User: The target is a four helix bundle protein from a Deltaproteobacteria bacterium, with this sequence: MRRCHLRLHLGRKKPAPSARLLLGIPIVGALPFEKLHAYQESRRLLDAVREAAISEGRLRDQALRAATSVCLNISEGAGRSGAADKARVYGIARGENCEVAAALDIALAGGLCLAEPARRGLLHARAVHALLSGLIRRFQIAG

The starting minibinder has 63 residues: MNIKKYKEIVEVLLNQRDMFSKEEAAQLEKIYKDIAKGSEKAVEDLKKILKKHDMEILLDYVQ

Predicted complex (target, then binder):
């Protein structure tokens, strides 16, 4: 909590501008995914999976691969231009997020991980699920 | 009341501060402090914000 709060307090600023801010014209827009709350939260999920230190290798590899896939599919959905295509790709991310949650749940039930980061990972997975569901609904409306 | 878990939920929301109005973000900061004091009203206020933003699934974490 304190380290998390200190990090938020100290680091709640945008990334440093790139060198491309050269002619006094601000470089508009990070990449589409960088400001998405779903992407930001999926990165916290991935960190929590790593911190959980799942001891069973196959389960750990599955959880890490799935958590990485969540981040990448959110990034892909953010970069796609059609609403139906975005909703489809965000749906893939939501499915991968369910796999991460299941892997964490299995690891907890089996005593195969550090419990605190794994439980925090499940909180992040729920947040990712809610944010992705909102994105999917947004791009399915008036379909 | 599970003060720790409710506080963690509010931290998740405050990590997403740009998603909320300035008024809602200030309300979330107050809710965080009041939950630490055991306020049931703060928990009810949190639930209203979660419902407004379709984030009620986070409440499963408290179970």
């Amino acid at each position: 909590m304190r380290r998390c709060h200190l990090r938020l307090h100290l680091g709640r600023k945008k990334p440093a501008p790139s060198a491309r801010l050269l002619l006094g014209i601000p470089i508009v827009g990070a990449l589409p995914f960088e400001k998405l709350h779903a992407y930001q939260e999926s990165r916290r999920l991935l960190d929590a999976v790593r911190e959980a230190a799942i001891s069973e290798g196959r389960l750990r590899d599955q959880a890490l691969r799935a958590a990485t896939s969540v981040c990448l599919n959110i990034s892909e959905g953010a970069g796609r231009s059609g609403a139906a295509d975005k909703a489809r790709v965000y749906g893939i991310a939501r499915g991968e997020n369910c796999e991460v949650a299941a892997a964490l749940d299995i690891a907890l039930a089996g005593g195969l991980c550090l419990a605190e980061p794994a439980r925090r990972g499940l909180l992040h997975a729920r947040a990712v699920h809610a944010l992705l569901s909102g994105l999917i609904r947004r791009f399915q409306i008036a379909g | 009341m599970n003060i720790k878990k409710y506080k963690e939920i509010v931290e998740v929301l405050l990590n997403q501060r740009d998603m909320f109005s300035k008024e809602e973000a200030a309300q979330l900061e107050k809710i965080y402090k009041d939950i630490a004091k055991g306020s049931e009203k703060a928990v009810e206020d949190l639930k209203k914000i979660l419902k407004k933003h379709d984030m009620e699934i986070l409440l499963d974490y408290v179970q």

Where do they meet?

Expert: On a helical face of the target. In binder helix 1, V12 rests on target L123 and N15 on target R44. Q16 and M19, in the following loop, meet target H37, and binder D54 forms a salt bridge with target R137. Binder helix 4 covers target L123, R126, A127, H129, A130 and L131. All structures and binding effects here are computed, not measured, and may be mistaken.

User: What does Y61H do in the first round?

Expert: It gives a far poorer predicted binder. Y61, in binder helix 4, lies against target L123, and with histidine no reliable binding pose emerges. The smaller, more polar ring may cover the leucine less well in this setting. The starting design remains the parent sequence, on which new mutations are made.

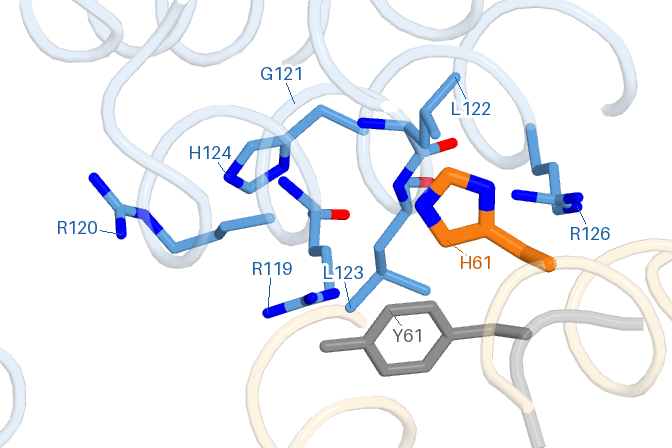
Y61H overlaid on the parent's pose near target L123, with the old side chain gray, the new one orange and target residues blue. In every panel, a dashed line is a polar contact in that particular model; the discussion ignores those that don't recur across predictions.

User: What about N15R, M19Q and Y61H together?

Expert: This is a better predicted binder and becomes the parent sequence. Binder N15 only leaned on target R44, while R15 also forms a salt bridge with target E41, despite R44's like charge nearby. Q19 stays against target H37 without M19's backbone hydrogen bond, and H61 sits on target L123.

Elsewhere, binder D18 gains a hydrogen bond to target H37, Q16 trades its hydrogen bond to target E41 for contact with L131, and binder K5 comes near the like charge of target R119. Since Y61H alone was harmful, its effect seems to depend on its partners. The new salt bridge may compensate, but N15R and M19Q are not tested separately.

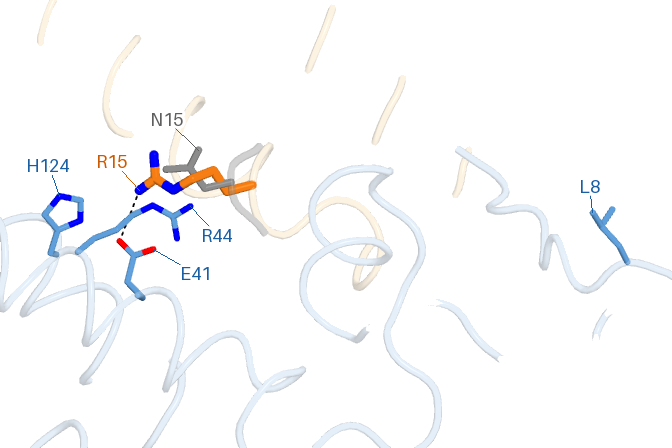
N15R with target E41, R44 and H124.

User: How do Q19L, D54Q and L58V fare?

Expert: The variant is expected to be a much weaker binder and is dropped. It has no dependable pose, so the clues lie in the old contacts. D54Q removes the charge paired with target R137, L58V shortens a helix 4 side chain lying on target R126 and A127, and Q19L puts a nonpolar group by target H37. Any could contribute.

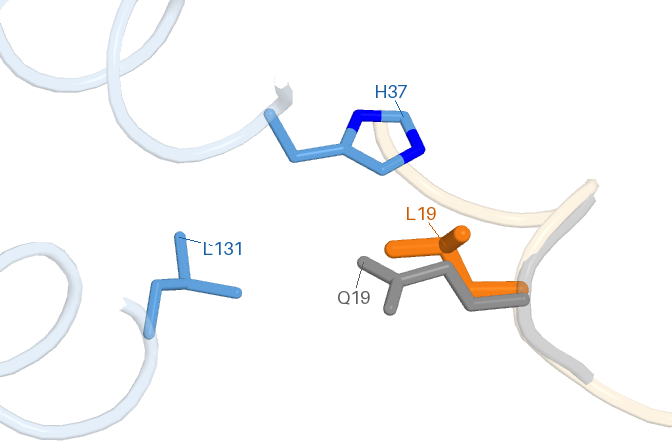
Q19L overlaid on the parent's pose, with target H37 and L131.

User: And R15F, Q16N and H61Y?

Expert: They make a far poorer predicted binder, which cannot be placed with confidence. Phenylalanine cannot keep R15's salt bridge to target E41, and the shorter asparagine may not reach target H37 and L131 as Q16 does. Restoring tyrosine beside target L123 does not rescue the combination, so the parent sequence stays.

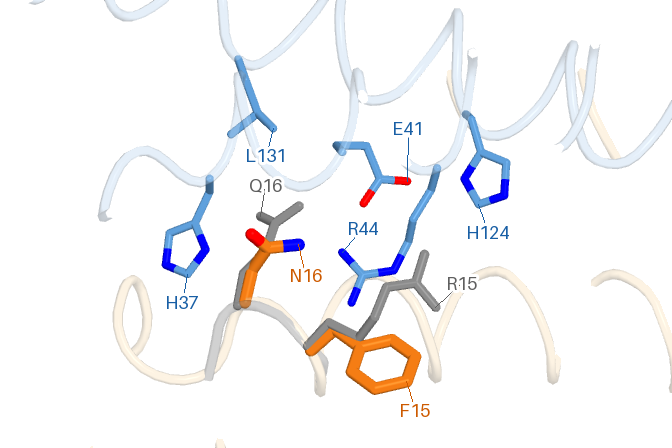
R15F and Q16N overlaid on the parent's pose, with target H37, E41, R44 and L131.

User: What comes of K5R, I9D and V12A?

Expert: A much weaker binder is expected, and none of these helix 1 mutations is kept. Position 5, previously near target R119, remains positive. V12A trims a side chain resting on target L123, and I9D puts a charge where isoleucine grazed that leucine. Lost hydrophobic cover is plausible, though there is no trustworthy pose to check.

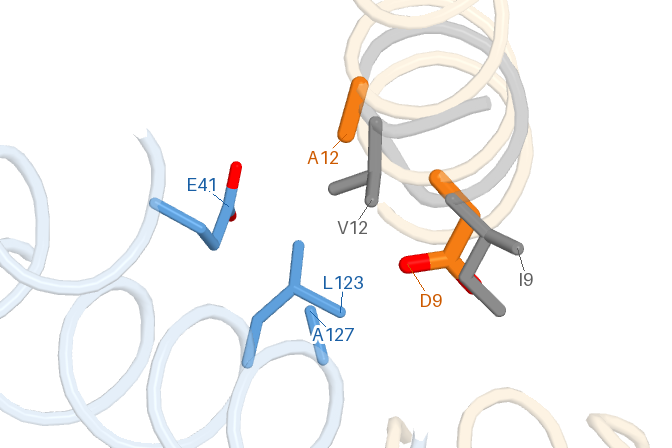
V12A and I9D overlaid on the parent's pose, with target E41, L123 and A127.

User: Suppose the mutations are E8V, Q16N and H61Y?

Expert: That is a far poorer predicted binder, with no settled pose, and it is discarded. Binder E8 only brushed target L123, whereas Q16 lay against target H37 and L131, and H61 against L123. Q16N and H61Y have now appeared together in two losses, which casts suspicion on them without separating their effects.

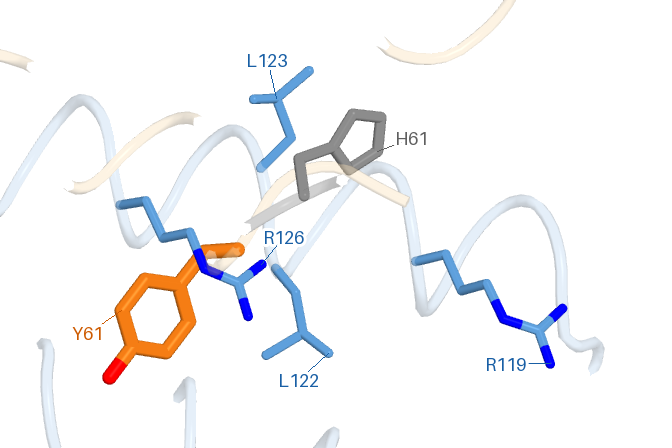
H61Y overlaid on the parent's pose, with target R119, L123 and R126.

User: How about E8A, R15Y and M55L?

Expert: This variant is expected to be a much weaker binder, so the parent sequence holds. Its placement is uncertain. Tyrosine lacks the charge that R15 offered target E41, M55L reshapes a helix 4 contact with target L131, and E8A shortens a side chain skimming target L123. The missing salt bridge is one possible cause.

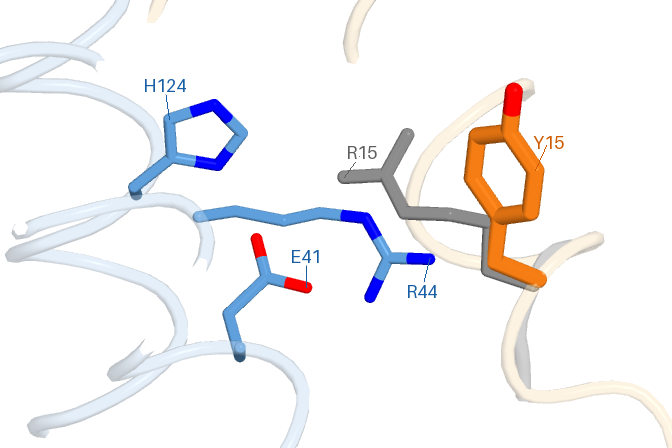
R15Y overlaid on the parent's pose, with target E41, R44 and H124.

User: What happens with R15K, Q16N and I57D?

Expert: The result is a far poorer predicted binder, without a credible pose, and is set aside. Lysine keeps the positive charge but may not match arginine's reach toward target E41. Q16N again shortens the loop residue facing target H37 and L131. I57D, in helix 4, replaces the hydrophobic surface lying along target R126 and H129 with a small acid. The blame cannot be divided.

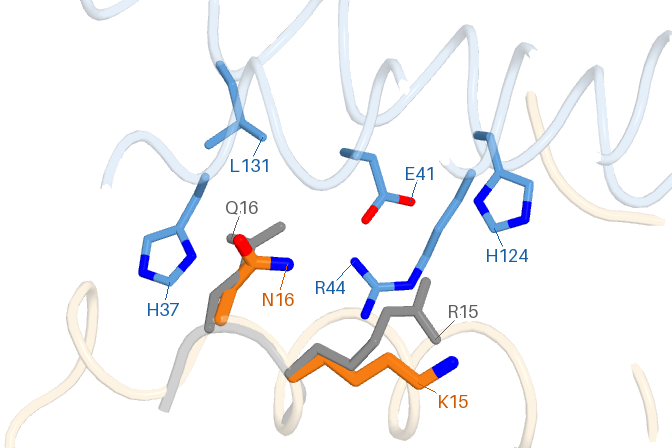
R15K and Q16N overlaid on the parent's pose, with target H37, E41, R44 and L131.

User: And Q16M alone?

Expert: It is expected to be a much stronger binder and becomes the parent sequence. Glutamine touched target H37 and L131, and methionine keeps both contacts while also lying against target E41. As the only mutation, it earns the credit. A flexible, nonpolar side chain probably suits the leucine, the histidine ring and the glutamate's carbons better than an amide, which is costly to remove from water.

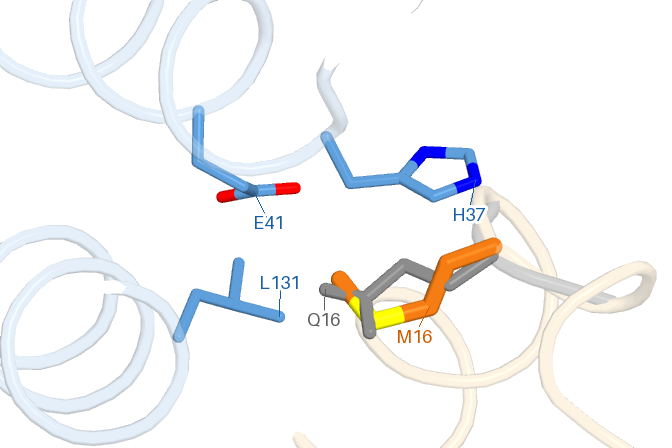
Q16M with target H37, E41 and L131.

User: What do K5E, K48E and D60G do?

Expert: They yield a better predicted binder, and all three enter the parent sequence. K5E removes a positive charge near target R119, although E5 makes no lasting contact itself. Position 48, in binder helix 3, has no stable target contact before or after. G60 gives up most of D60's contact with target R126, while the backbone of binder I57 gains a hydrogen bond to that arginine. Reduced repulsion or the new bond could explain the gain.

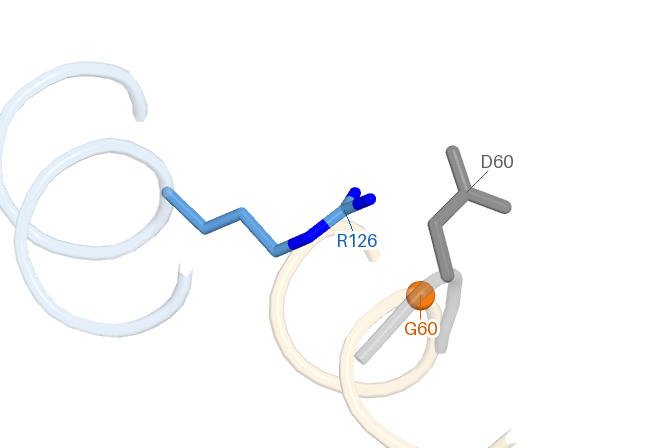
D60G with target R126.

User: How does a round with I9W, R15Y and D18Y turn out?

Expert: It produces a far poorer predicted binder, which is not kept. No convincing pose is found, but the tyrosines replace both R15's salt bridge to target E41 and the aspartate hydrogen bonded to target H37. Tryptophan also adds bulk where I9 just reached target L123. Lost polar pairing and crowding are both possible.

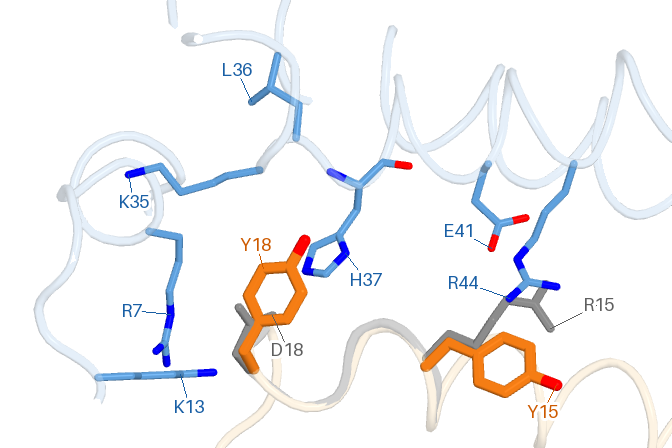
R15Y and D18Y overlaid on the parent's pose, with target H37, E41 and R44.

User: What about V12L by itself?

Expert: It is a comparable predicted binder, and the parent sequence keeps valine. V12 contacts target L123, and leucine extends to target E41 and A127 as well. The contacts do not explain why this wider reach brings no gain.

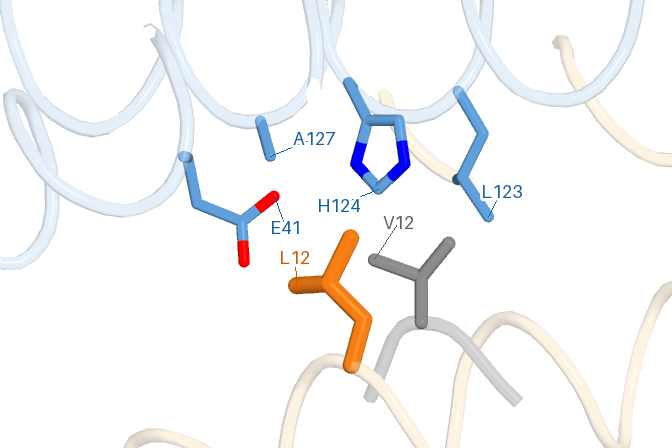
V12L with target E41, L123 and A127.

User: And E8K, I9V and D18A?

Expert: Together they are expected to make a much weaker binder, and are dropped. A18 loses D18's hydrogen bond and most of its contact with target H37, although binder Q19 picks up a hydrogen bond there. E8K removes a like charge near target E116, yet K8 hardly reaches that glutamate, and the parent's salt bridge from binder K4 to E116 disappears. V9, like I9, only grazes target L123. The two lost polar links may outweigh the gains.

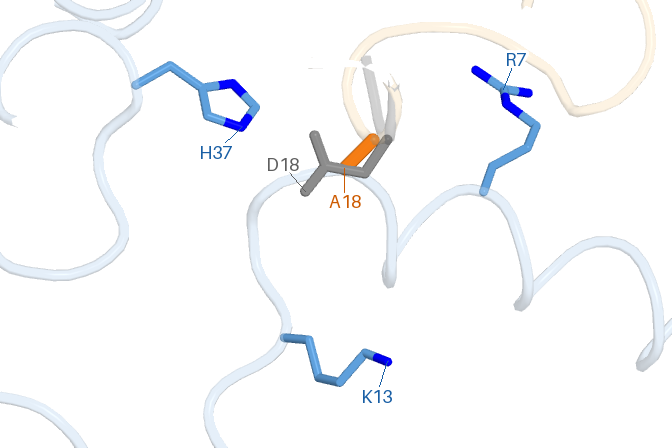
D18A with target R7, K13 and H37.

User: What follows from E8D, F20L and L58K?

Expert: A far poorer predicted binder with no clear pose, leaving the parent sequence unchanged. L58K brings a charge to a hydrophobic contact with target A127 and R126, where the arginine could repel it. E8D retains the negative charge near target E116. Binder F20, in the loop, has no persistent target contact, so any effect there may be indirect.

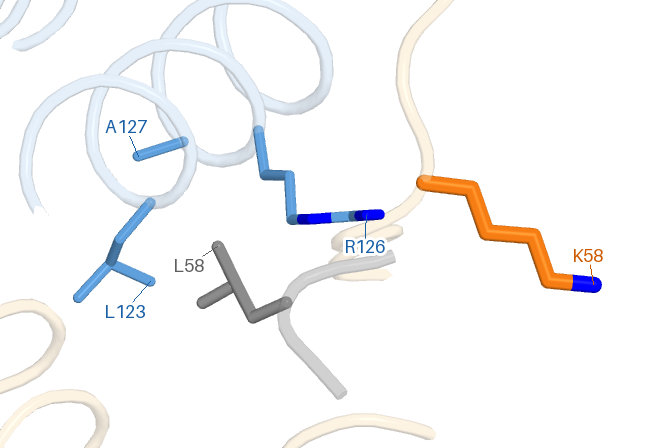
L58K overlaid on the parent's pose, with target L123, R126 and A127.

User: How do D18P, Q19R and L58F compare with the parent sequence?

Expert: The variant is expected to be a much weaker binder and is not carried forward. P18 still touches target H37 but loses the hydrogen bond. R19 moves from H37 to target L131 and the backbone of A130, where it hydrogen bonds, close to the like charge of target R137. F58 adds target L123 and A130 to leucine's contacts, while binder M16 loses H37. The loosened hold on that histidine may cost more than the new contacts return.

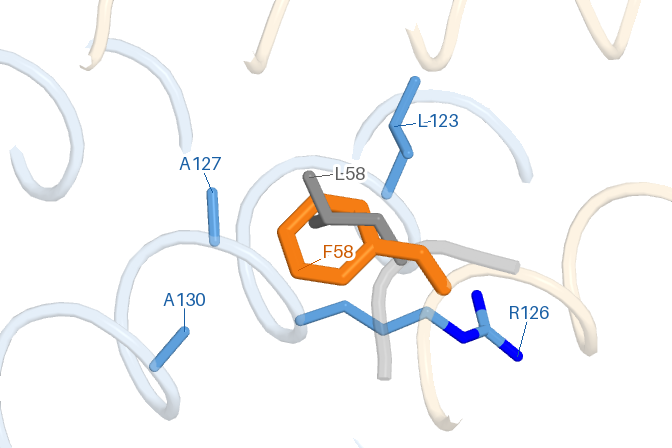
L58F with target L123, R126, A127 and A130.

User: What about K4G, D54N and G60R?

Expert: That is a poorer predicted binder, so the parent sequence stands. G4 loses the salt bridge to target E116, and N54 loses the one to target R137, retaining only faint contact with it and A130. R60 lies against target R126, but binder I57's backbone hydrogen bond there is gone. Binder E8 is no longer close to target E116, a relief that apparently cannot offset these losses.

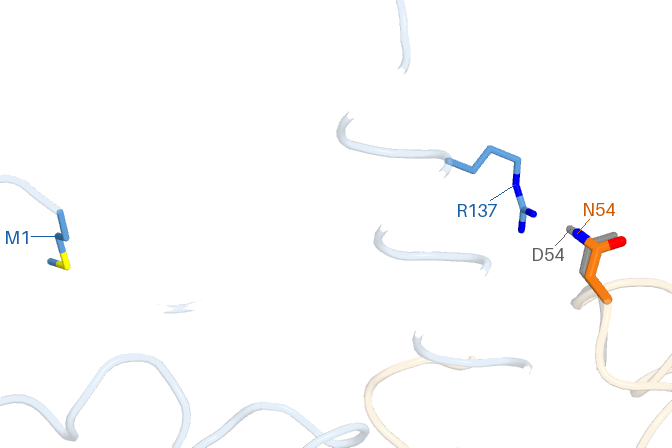
D54N with target M1 and R137.

User: Which design comes out best overall?

Expert: The one carrying K5E, N15R, Q16M, M19Q, K48E, D60G and Y61H. It is a far better predicted binder than the start, with a confidently modelled interface: MNIKEYKEIVEVLLRMRDQFSKEEAAQLEKIYKDIAKGSEKAVEDLKEILKKHDMEILLGHVQ

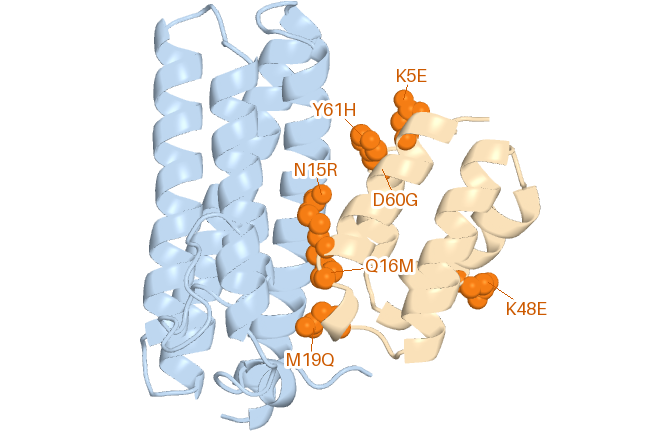
The final complex, with the target pale blue, the binder pale orange and side chains that differ from the start as orange spheres.

User: What does this target want from a binder?

Expert: Most clearly, the predictions favor a flexible, nonpolar methionine at binder position 16, against target H37, E41 and L131. Around it they favor R15 pairing with target E41 and D18 hydrogen bonding to target H37, with Q19 alongside. Further out, binder K4 and D54 supply opposite charges for target E116 and R137.

The target patch of L123, R126, A127 and H129 appears to suit aliphatic side chains: valine or leucine at binder position 12, isoleucine at 57 and leucine at 58. Binder H61 fits against target R119 and L123, though it was harmful when introduced alone.

The predictions disfavor combinations that replace binder R15 or D18, shorten position 16, neutralize D54, or put charges at 9, 57 or 58. Those warnings come from grouped mutations, so each is tentative. Extra contacts alone do not ensure stronger predicted binding, particularly when the hold on target H37 is loosened.